# Nanobody design against a DUF4393 domain-containing protein

Target, a DUF4393 domain-containing protein: MDPNQIEAWKNFLPQSTIEYLVNPSARTTGQALDGVATALCWPLLKLRIIQKAKLEQFTKEIREKNKQIPVENRDSSKVGLAVKAIEEARYQLNEDDIRKLYVNLIASTVDNRKNNVVSPRLATVVSQFGPSEAKFLKTIYQQSGQQLPYGQLRLDRGNSYGYTFPAKIAINDNSNIVNSFNSSLDILVSLGVVNDNQSKKLEKSDDKYSTIEKILRITINMAKELESKELNLVHSYINLTDFGHDLCKCIFE

Starting nanobody, numbered sequentially like the target: QVQLVESGGGLVQAGGSLRLSCAASGSGFSILAMGWYRQAPGKQRELVAVILLVGFEKYADSVEGRSTISSDNAKNTVYLQLSSLKPEDTAVYYCNARGIKLTRDIKVTDYWGQGTQVTVSS

Predicted complex (target, then binder):
Amino acid sequence: MDPNQIEAWKNFLPQSTIEYLVNPSARTTGQALDGVATALCWPLLKLRIIQKAKLEQFTKEIREKNKQIPVENRDSSKVGLAVKAIEEARYQLNEDDIRKLYVNLIASTVDNRKNNVVSPRLATVVSQFGPSEAKFLKTIYQQSGQQLPYGQLRLDRGNSYGYTFPAKIAINDNSNIVNSFNSSLDILVSLGVVNDNQSKKLEKSDDKYSTIEKILRITINMAKELESKELNLVHSYINLTDFGHDLCKCIFE
Amino acid sequence: QVQLVESGGGLVQAGGSLRLSCAASGSGFSILAMGWYRQAPGKQRELVAVILLVGFEKYADSVEGRSTISSDNAKNTVYLQLSSLKPEDTAVYYCNARGIKLTRDIKVTDYWGQGTQVTVSS
Repeated sequence: MDPNQIEAWKNFLPQSTIEYLVNPSARTTGQALDGVATALCWPLLKLRIIQKAKLEQFTKEIREKNKQIPVENRDSSKVGLAVKAIEEARYQLNEDDIRKLYVNLIASTVDNRKNNVVSPRLATVVSQFGPSEAKFLKTIYQQSGQQLPYGQLRLDRGNSYGYTFPAKIAINDNSNIVNSFNSSLDILVSLGVVNDNQSKKLEKSDDKYSTIEKILRITINMAKELESKELNLVHSYINLTDFGHDLCKCIFE
Repeated sequence: QVQLVESGGGLVQAGGSLRLSCAASGSGFSILAMGWYRQAPGKQRELVAVILLVGFEKYADSVEGRSTISSDNAKNTVYLQLSSLKPEDTAVYYCNARGIKLTRDIKVTDYWGQGTQVTVSS
């Protein structure tokens, strides 16, 4: 935050936040950010764009998360990135899953254990997430090797003619079915967060692919669709990009 | 255990339209397909429409061109829009959901609603 912005905000900021901005300390950086969040959200609160209860929840979450940072790891050198994350978050406070990503991101910007993964673009990327993207990305991050095998059925009619059914099914490490992620996958790919490795088999996942095929064939048979031998499983998988891994360390840890 | 709650039935004049809805609730199964069946007096229960994951749809010949099935997967809810209604469409309409649970093997269970009456008057 530049000095001209501090001067303009003196009438709206809590005294503890003003004192921190005048005399920055790595030990108190995180404690001042709840006051910054209040100040930056105030115009939207007055216009009834955001609810007071959601702002109070956000400021509480910021304070509580930042309190968990060991004193020796608190770092004020990137506080400008924390402010940018708050500015991006203020339009999405009503969405709990997204708000919590920003709380974690803000904490990462003032924690020197995260200095090699924090970057200016993280807040902008998170601003383009809906709840479906957040949940799907977390699922991928939680897999062994941060890879998720998935499949589709394809009708092969010989030569180059065929049709791949749009339904995608994945199996996670807890043996739960993951479905309905087509749009979220497209969004995460376009943001450079994941790779969609279509028609590329993930090694050591034969049991998952076999289960995926059985599920997809059961689903097709419910519609009395095609009989078996012209249908083949397309083996695919999703993994994090290097940027996606850095992002996940900042928003899920 | 999954429960299905149907709504939207009733009396309608020929040529009219109506929208049926069916909400699935409960836990323990992934719902991968939902559909509508109907049973007219003195007839066997027959498929009307079914929707699979990601919007693959199939319709009975008798309602194709005048029906639309759709879903809100976030709410596990399926809708059937029927238009150009005919007296022959008079029936009890049943929601169906197929639940799949992954255990040591794949367990498949069909769930049915209580039915909602649709009556089309001339």

All structures and shifts in binding described here come from computational evaluation of predicted interfaces, not from measurement.

## Contacts in CDR3 and CDR2

The first design changes Leu102 to Ile in the nanobody's CDR3, where the leucine rests against the target's Ile171, Ser175, Ile177 and Thr211. Predicted binding is essentially unchanged, so the starting sequence remains the reference, the best design so far. Isoleucine keeps these contacts except Ile171, while the binder's Ile106 and Val108 leave target Ile218. Those particular contacts appear dispensable.

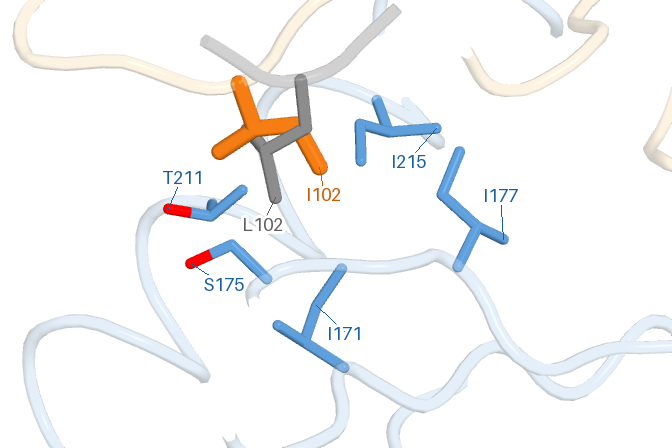
Leu102 to Ile near target Ile171, Ser175, Ile177 and Thr211, with the old side chain gray, the new one orange and target residues blue. These views use one predicted model apiece and draw its polar contacts as dashes; the text counts only contacts that most of the models share.

In CDR2, Phe56 lies against the target's Phe165. With Phe56 to Tyr, the design ranks about level with the reference and is set aside. Tyrosine still meets Phe165, touches target Ala223 and forms a hydrogen bond with target Glu225. The new bond may only repay the cost of taking water away from the polar groups.

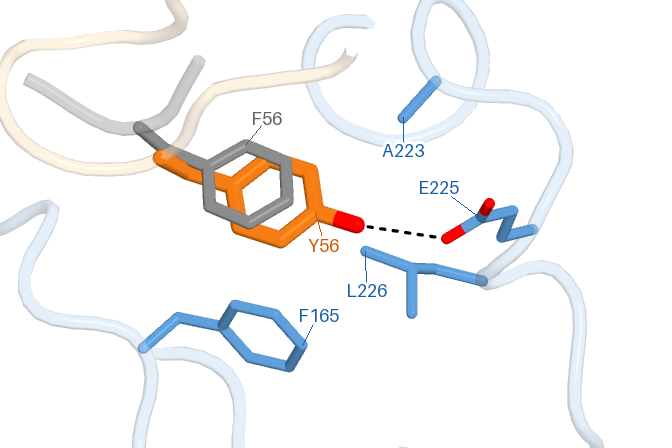
Phe56 to Tyr, with target Phe165, Ala223 and Glu225.

Next comes Leu53 to Gln, at a CDR2 residue that only grazes the target's Ala167 and Ile169. Predicted affinity falls, and the leucine stays. No reliable binding arrangement emerges, so contacts cannot explain the loss, although a polar amide may be a poor neighbor for these nonpolar residues.

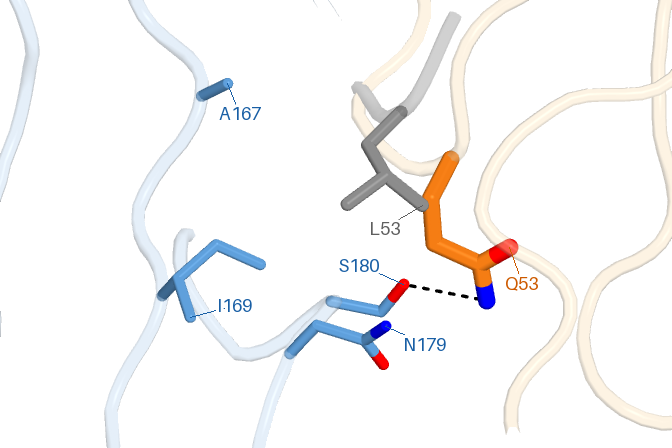
Leu53 to Gln, with target Ala167, Ile169 and Asn179.

Ile106 to Leu alters a CDR3 side chain lying on the target's helical residues Lys214 and Ile218. Predicted binding holds roughly steady, and the reference stands. Leucine retains only Lys214. Meanwhile the binder's Leu102 trades target Ile171 and Thr211 for Asn176, and its Phe56 reaches target Ala223. Again, contact with Ile218 seems to matter little.

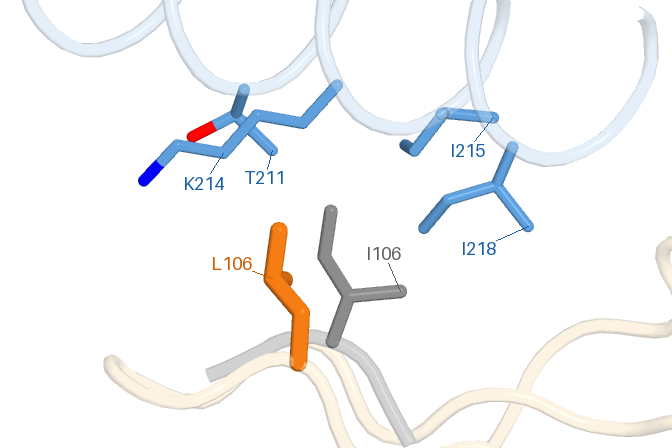
Ile106 to Leu, with target Lys214 and Ile218.

## The surface around target Phe165 and its neighbors

Two CDR2 changes come together, Val54 to Ile and Phe56 to Leu. The valine touches the target's Pro166 and Ala167, and the phenylalanine touches its Phe165. This design ranks higher and becomes the reference.

Ile54 gives up Pro166 but spans target Phe165, Ala167, Thr219 and Ile220, while Leu56 keeps Phe165. The binder's Leu32 and Leu102 also gain target Ile215, and Ile106 loses target Ile218. The longer side chain at 54 plausibly fills the nonpolar space between the target's loop and helix, but neither change can be credited alone.

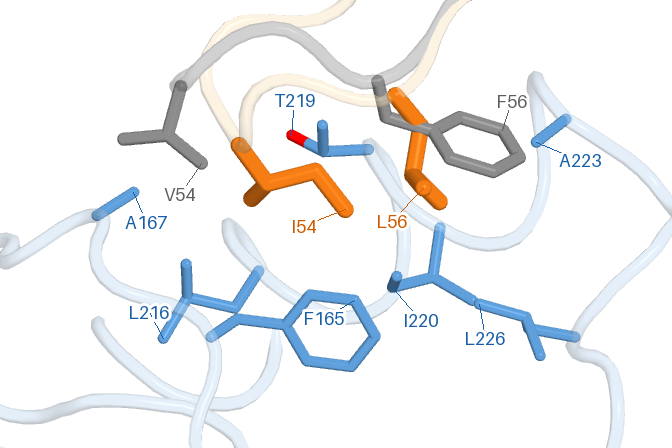
Val54 to Ile and Phe56 to Leu near target Phe165, Ala167, Thr219 and Ile220, with the old binder laid onto the new pose.

## The CDR3 loop

The following design combines Leu102 to Pro with Ile106 to Lys. In the reference, Leu102 meets the target's Ser175, Ile177, Thr211 and Ile215, and Ile106 meets its Lys214. Predicted binding is reduced, and both changes are dropped. The complex cannot be modelled with confidence. Proline may distort the loop, or the new lysine may be repelled by target Lys214, and the design does not separate these possibilities.

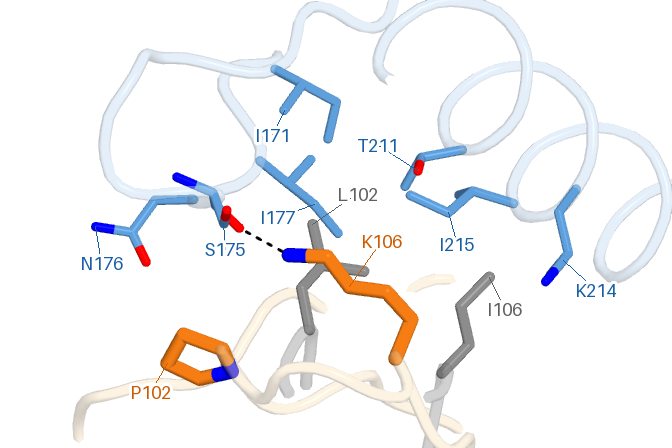
Leu102 to Pro and Ile106 to Lys, with target Ser175, Ile177, Thr211 and Lys214.

## CDR2 and the helix bearing target Met222

Leu53 to Val is paired with Leu56 to Tyr. Leu53 now contacts the target's Ile169 and Asn179, and Leu56 contacts its Phe165. The pair ranks lower and is discarded, with no dependable pose to inspect. Tyrosine at 56 was tolerated earlier, which casts suspicion on the shorter valine. However, the binder's position 54 has changed since then, so the tyrosine could also be at fault.

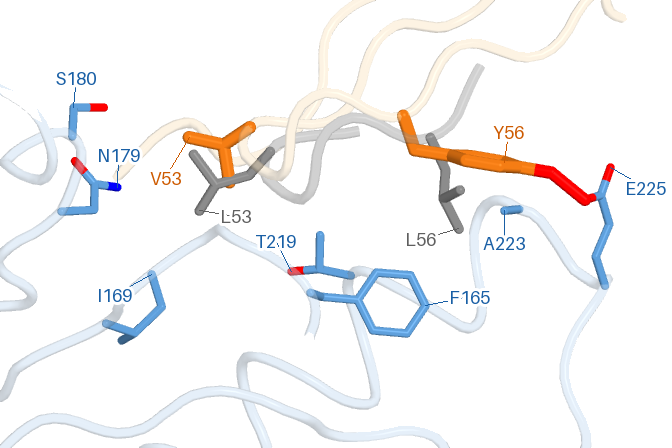
Leu53 to Val and Leu56 to Tyr, with target Phe165, Ile169 and Asn179.

Leu52 to Tyr places a ring where the CDR2 leucine sits on the target's Thr219, Met222 and Ala223. Predicted affinity rises, making this the new reference. Tyrosine touches the same residues, and its broad face probably covers the helix more fully.

The surroundings shift too. Framework Asn73 reaches target Ser180, Val108 reaches target Met222, and Leu56 moves from target Phe165 to Glu225. The binder's Leu32 and Ile54 release target Ile215 and Ala167, respectively.

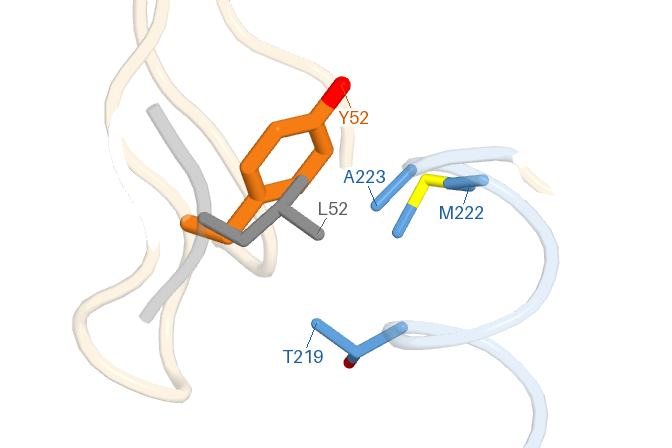
Leu52 to Tyr, with target Thr219, Met222 and Ala223.

The next design makes Tyr52 to Phe and Ile54 to Gln. The tyrosine covers target Thr219, Met222 and Ala223, and the isoleucine touches target Phe165, Thr219 and Ile220. Predicted binding is reduced, so neither change is kept.

Phe52 loses Thr219, while Gln54 hydrogen-bonds to it and stays beside Phe165 and Ile220. Among other shifts, the binder's Lys58 loses its hydrogen bond to the backbone of target Ala223. Removing the hydroxyl, putting an amide in a nonpolar site, or both could be responsible.

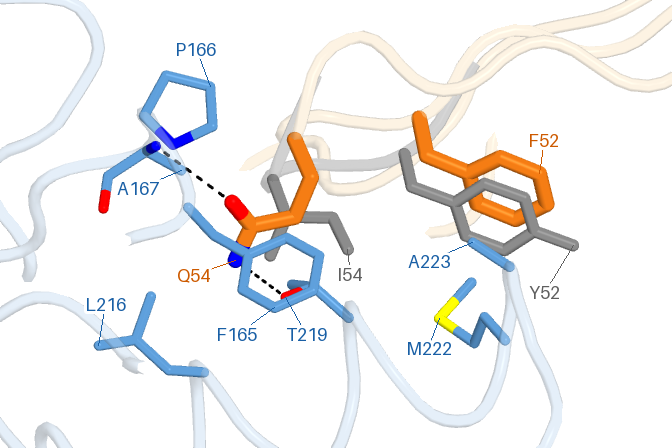
Tyr52 to Phe and Ile54 to Gln, with target Phe165, Thr219, Met222 and Ala223.

In CDR3, Arg98 to Val replaces a long, charged side chain that leans on target Met222. The ranking hardly moves, and the reference keeps its arginine. Valine also touches Met222, the binder's Tyr52 gains a hydrogen bond to that residue's backbone, and Val108 loses contact with it. Position 98 seems to supply nonpolar contact without needing a charge.

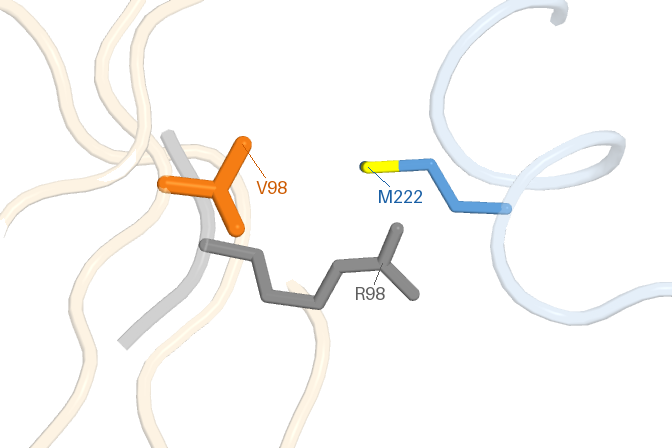
Arg98 to Val, with target Met222.

## The strand from target Ser175 to Ile177

Ser30 to Asn in CDR1 accompanies Leu53 to Ile in CDR2. The serine touches target Ile177, and the leucine touches target Ile169 and Asn179. Predicted binding is improved, and both changes enter the reference.

Asn30 still rests on Ile177 and adds hydrogen bonds to the target backbone at Ser175 and Ile177. Ile53 keeps Ile169 but loses Asn179, and the binder's Leu102 regains target Thr211. An amide is well suited to a strand's exposed backbone, an appealing explanation, though the isoleucine may contribute too.

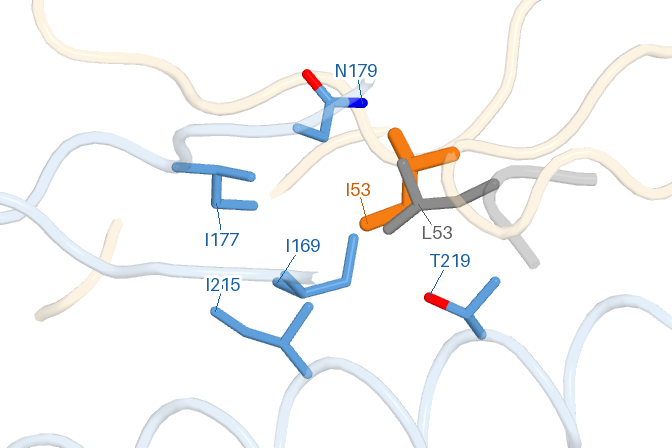
Leu53 to Ile, with target Ile169, Ile177 and Asn179.

Leu102 to Thr shortens the CDR3 side chain that contacts target Ser175, Thr211 and Ile215. The design ranks higher and takes over as the reference. Threonine itself only brushes Ser175. The binder's Asn30 exchanges its bond to the backbone of target Ser175 for one to Asn176, Ile53 regains target Asn179, and Lys58 loses its salt bridge with target Glu225. The contacts do not clearly explain the gain, but a smaller, polar residue may let the loops settle better against the strand.

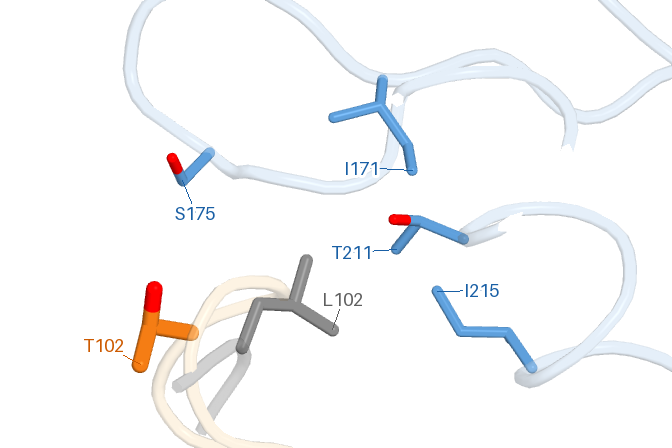
Leu102 to Thr, with target Ser175, Thr211 and Ile215.

## CDR1 and CDR3 around target Met222

Leu32 to Gly removes a CDR1 side chain that lies against target Met222. Predicted affinity falls sharply, and the change is rejected. No trustworthy pose is found. Glycine probably leaves a nonpolar gap and may also loosen the loop.

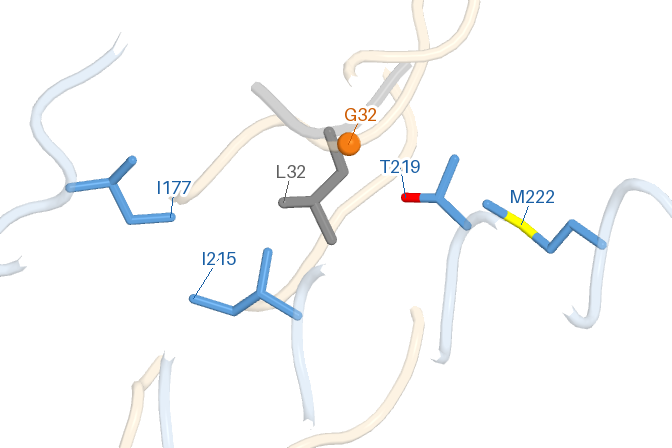
Leu32 to Gly, with target Ile215, Thr219 and Met222.

Thr102 to Leu and Val108 to Gly are made together in CDR3. The threonine has slight contact with target Ser175, and the valine touches target Met222. This design ranks below the reference, which is retained.

Leu102 recovers target Ser175, Thr211 and Ile215, while Gly108 scarcely reaches Met222. The binder's Asn30 and Lys58 return to their earlier bonds, and Ile53 loses target Ile177 and Asn179. Restoring leucine undoes a favorable change, so the loss cannot simply be assigned to glycine.

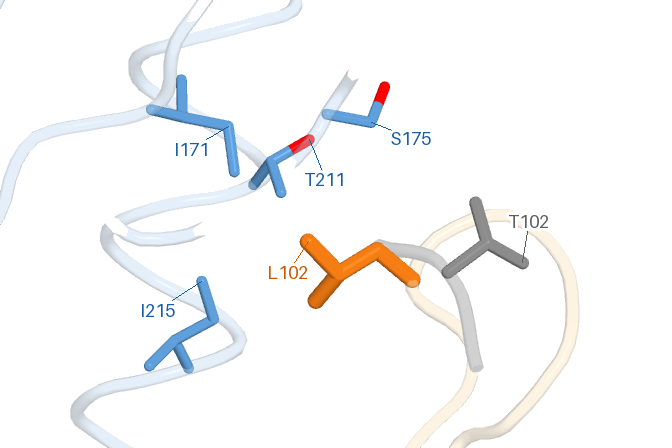
Thr102 to Leu and Val108 to Gly near target Ser175, Thr211 and Ile215, with the old binder laid onto the new pose.

Leu32 to Asn puts a polar side chain of similar size in place of the leucine on target Met222. Predicted binding is greatly reduced, and the leucine is kept. Asn32 still touches Met222 and hydrogen-bonds to target Thr219, while the binder's Ile53 loses target Thr219 and Asn179. Even a restored salt bridge from Lys58 to target Glu225 does not compensate. Together with the glycine result, this suggests that position 32 needs nonpolar bulk.

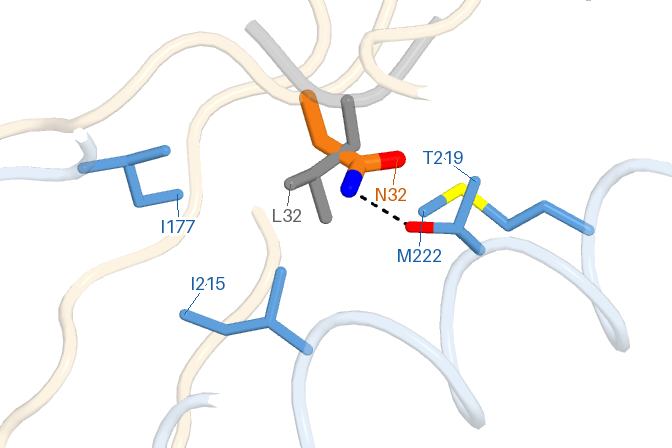
Leu32 to Asn, with target Thr219 and Met222.

## What the target wants from a binder

The best design carries Ser30 to Asn, Leu52 to Tyr, Leu53 to Ile, Val54 to Ile, Phe56 to Leu and Leu102 to Thr. It ranks far above the starting nanobody, and its interface is predicted with confidence.

Its sequence is: QVQLVESGGGLVQAGGSLRLSCAASGSGFNILAMGWYRQAPGKQRELVAVIYIIGLEKYADSVEGRSTISSDNAKNTVYLQLSSLKPEDTAVYYCNARGIKTTRDIKVTDYWGQGTQVTVSS

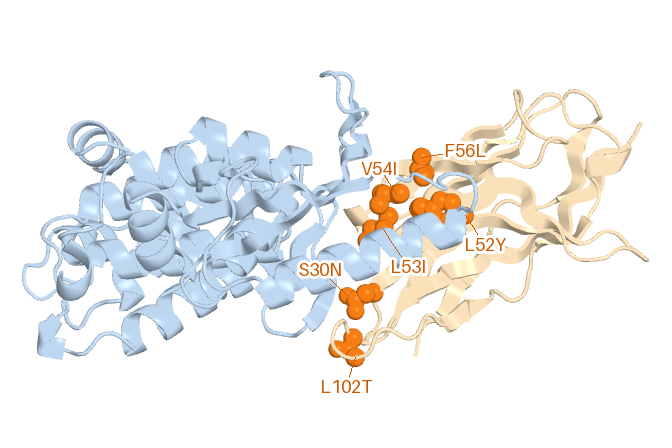
The whole final complex, with the target pale blue, the binder pale orange and side chains that differ from the start as orange spheres.

The predictions favor nonpolar coverage of the target helix from Ile215 to Ala223, especially Met222. On the binder, this means leucine at 32 and tyrosine at 52, supported by Ile100 and Val108. Aliphatic side chains at 53, 54 and 56 extend the coverage to target Ile169, Ile220 and Phe165, although these were only introduced in paired changes.

Along target Ser175 to Ile177, the predictions favor polar partners. The binder's Asn30, Thr103 and Arg104 make hydrogen bonds there, and threonine is preferred to leucine at 102. Elsewhere, Lys58 bonds to the backbone of target Ala223 and Asn73 to target Ser180. Positions 98 and 106 tolerate the aliphatic replacements tried.

The predictions argue most strongly against glycine or asparagine at binder position 32, and also against glutamine at 53. The unfavorable pairs call for caution with valine at 53, glutamine at 54, proline at 102 and lysine at 106. An added hydrogen bond appears to be a poor trade when it costs a well-placed nonpolar side chain.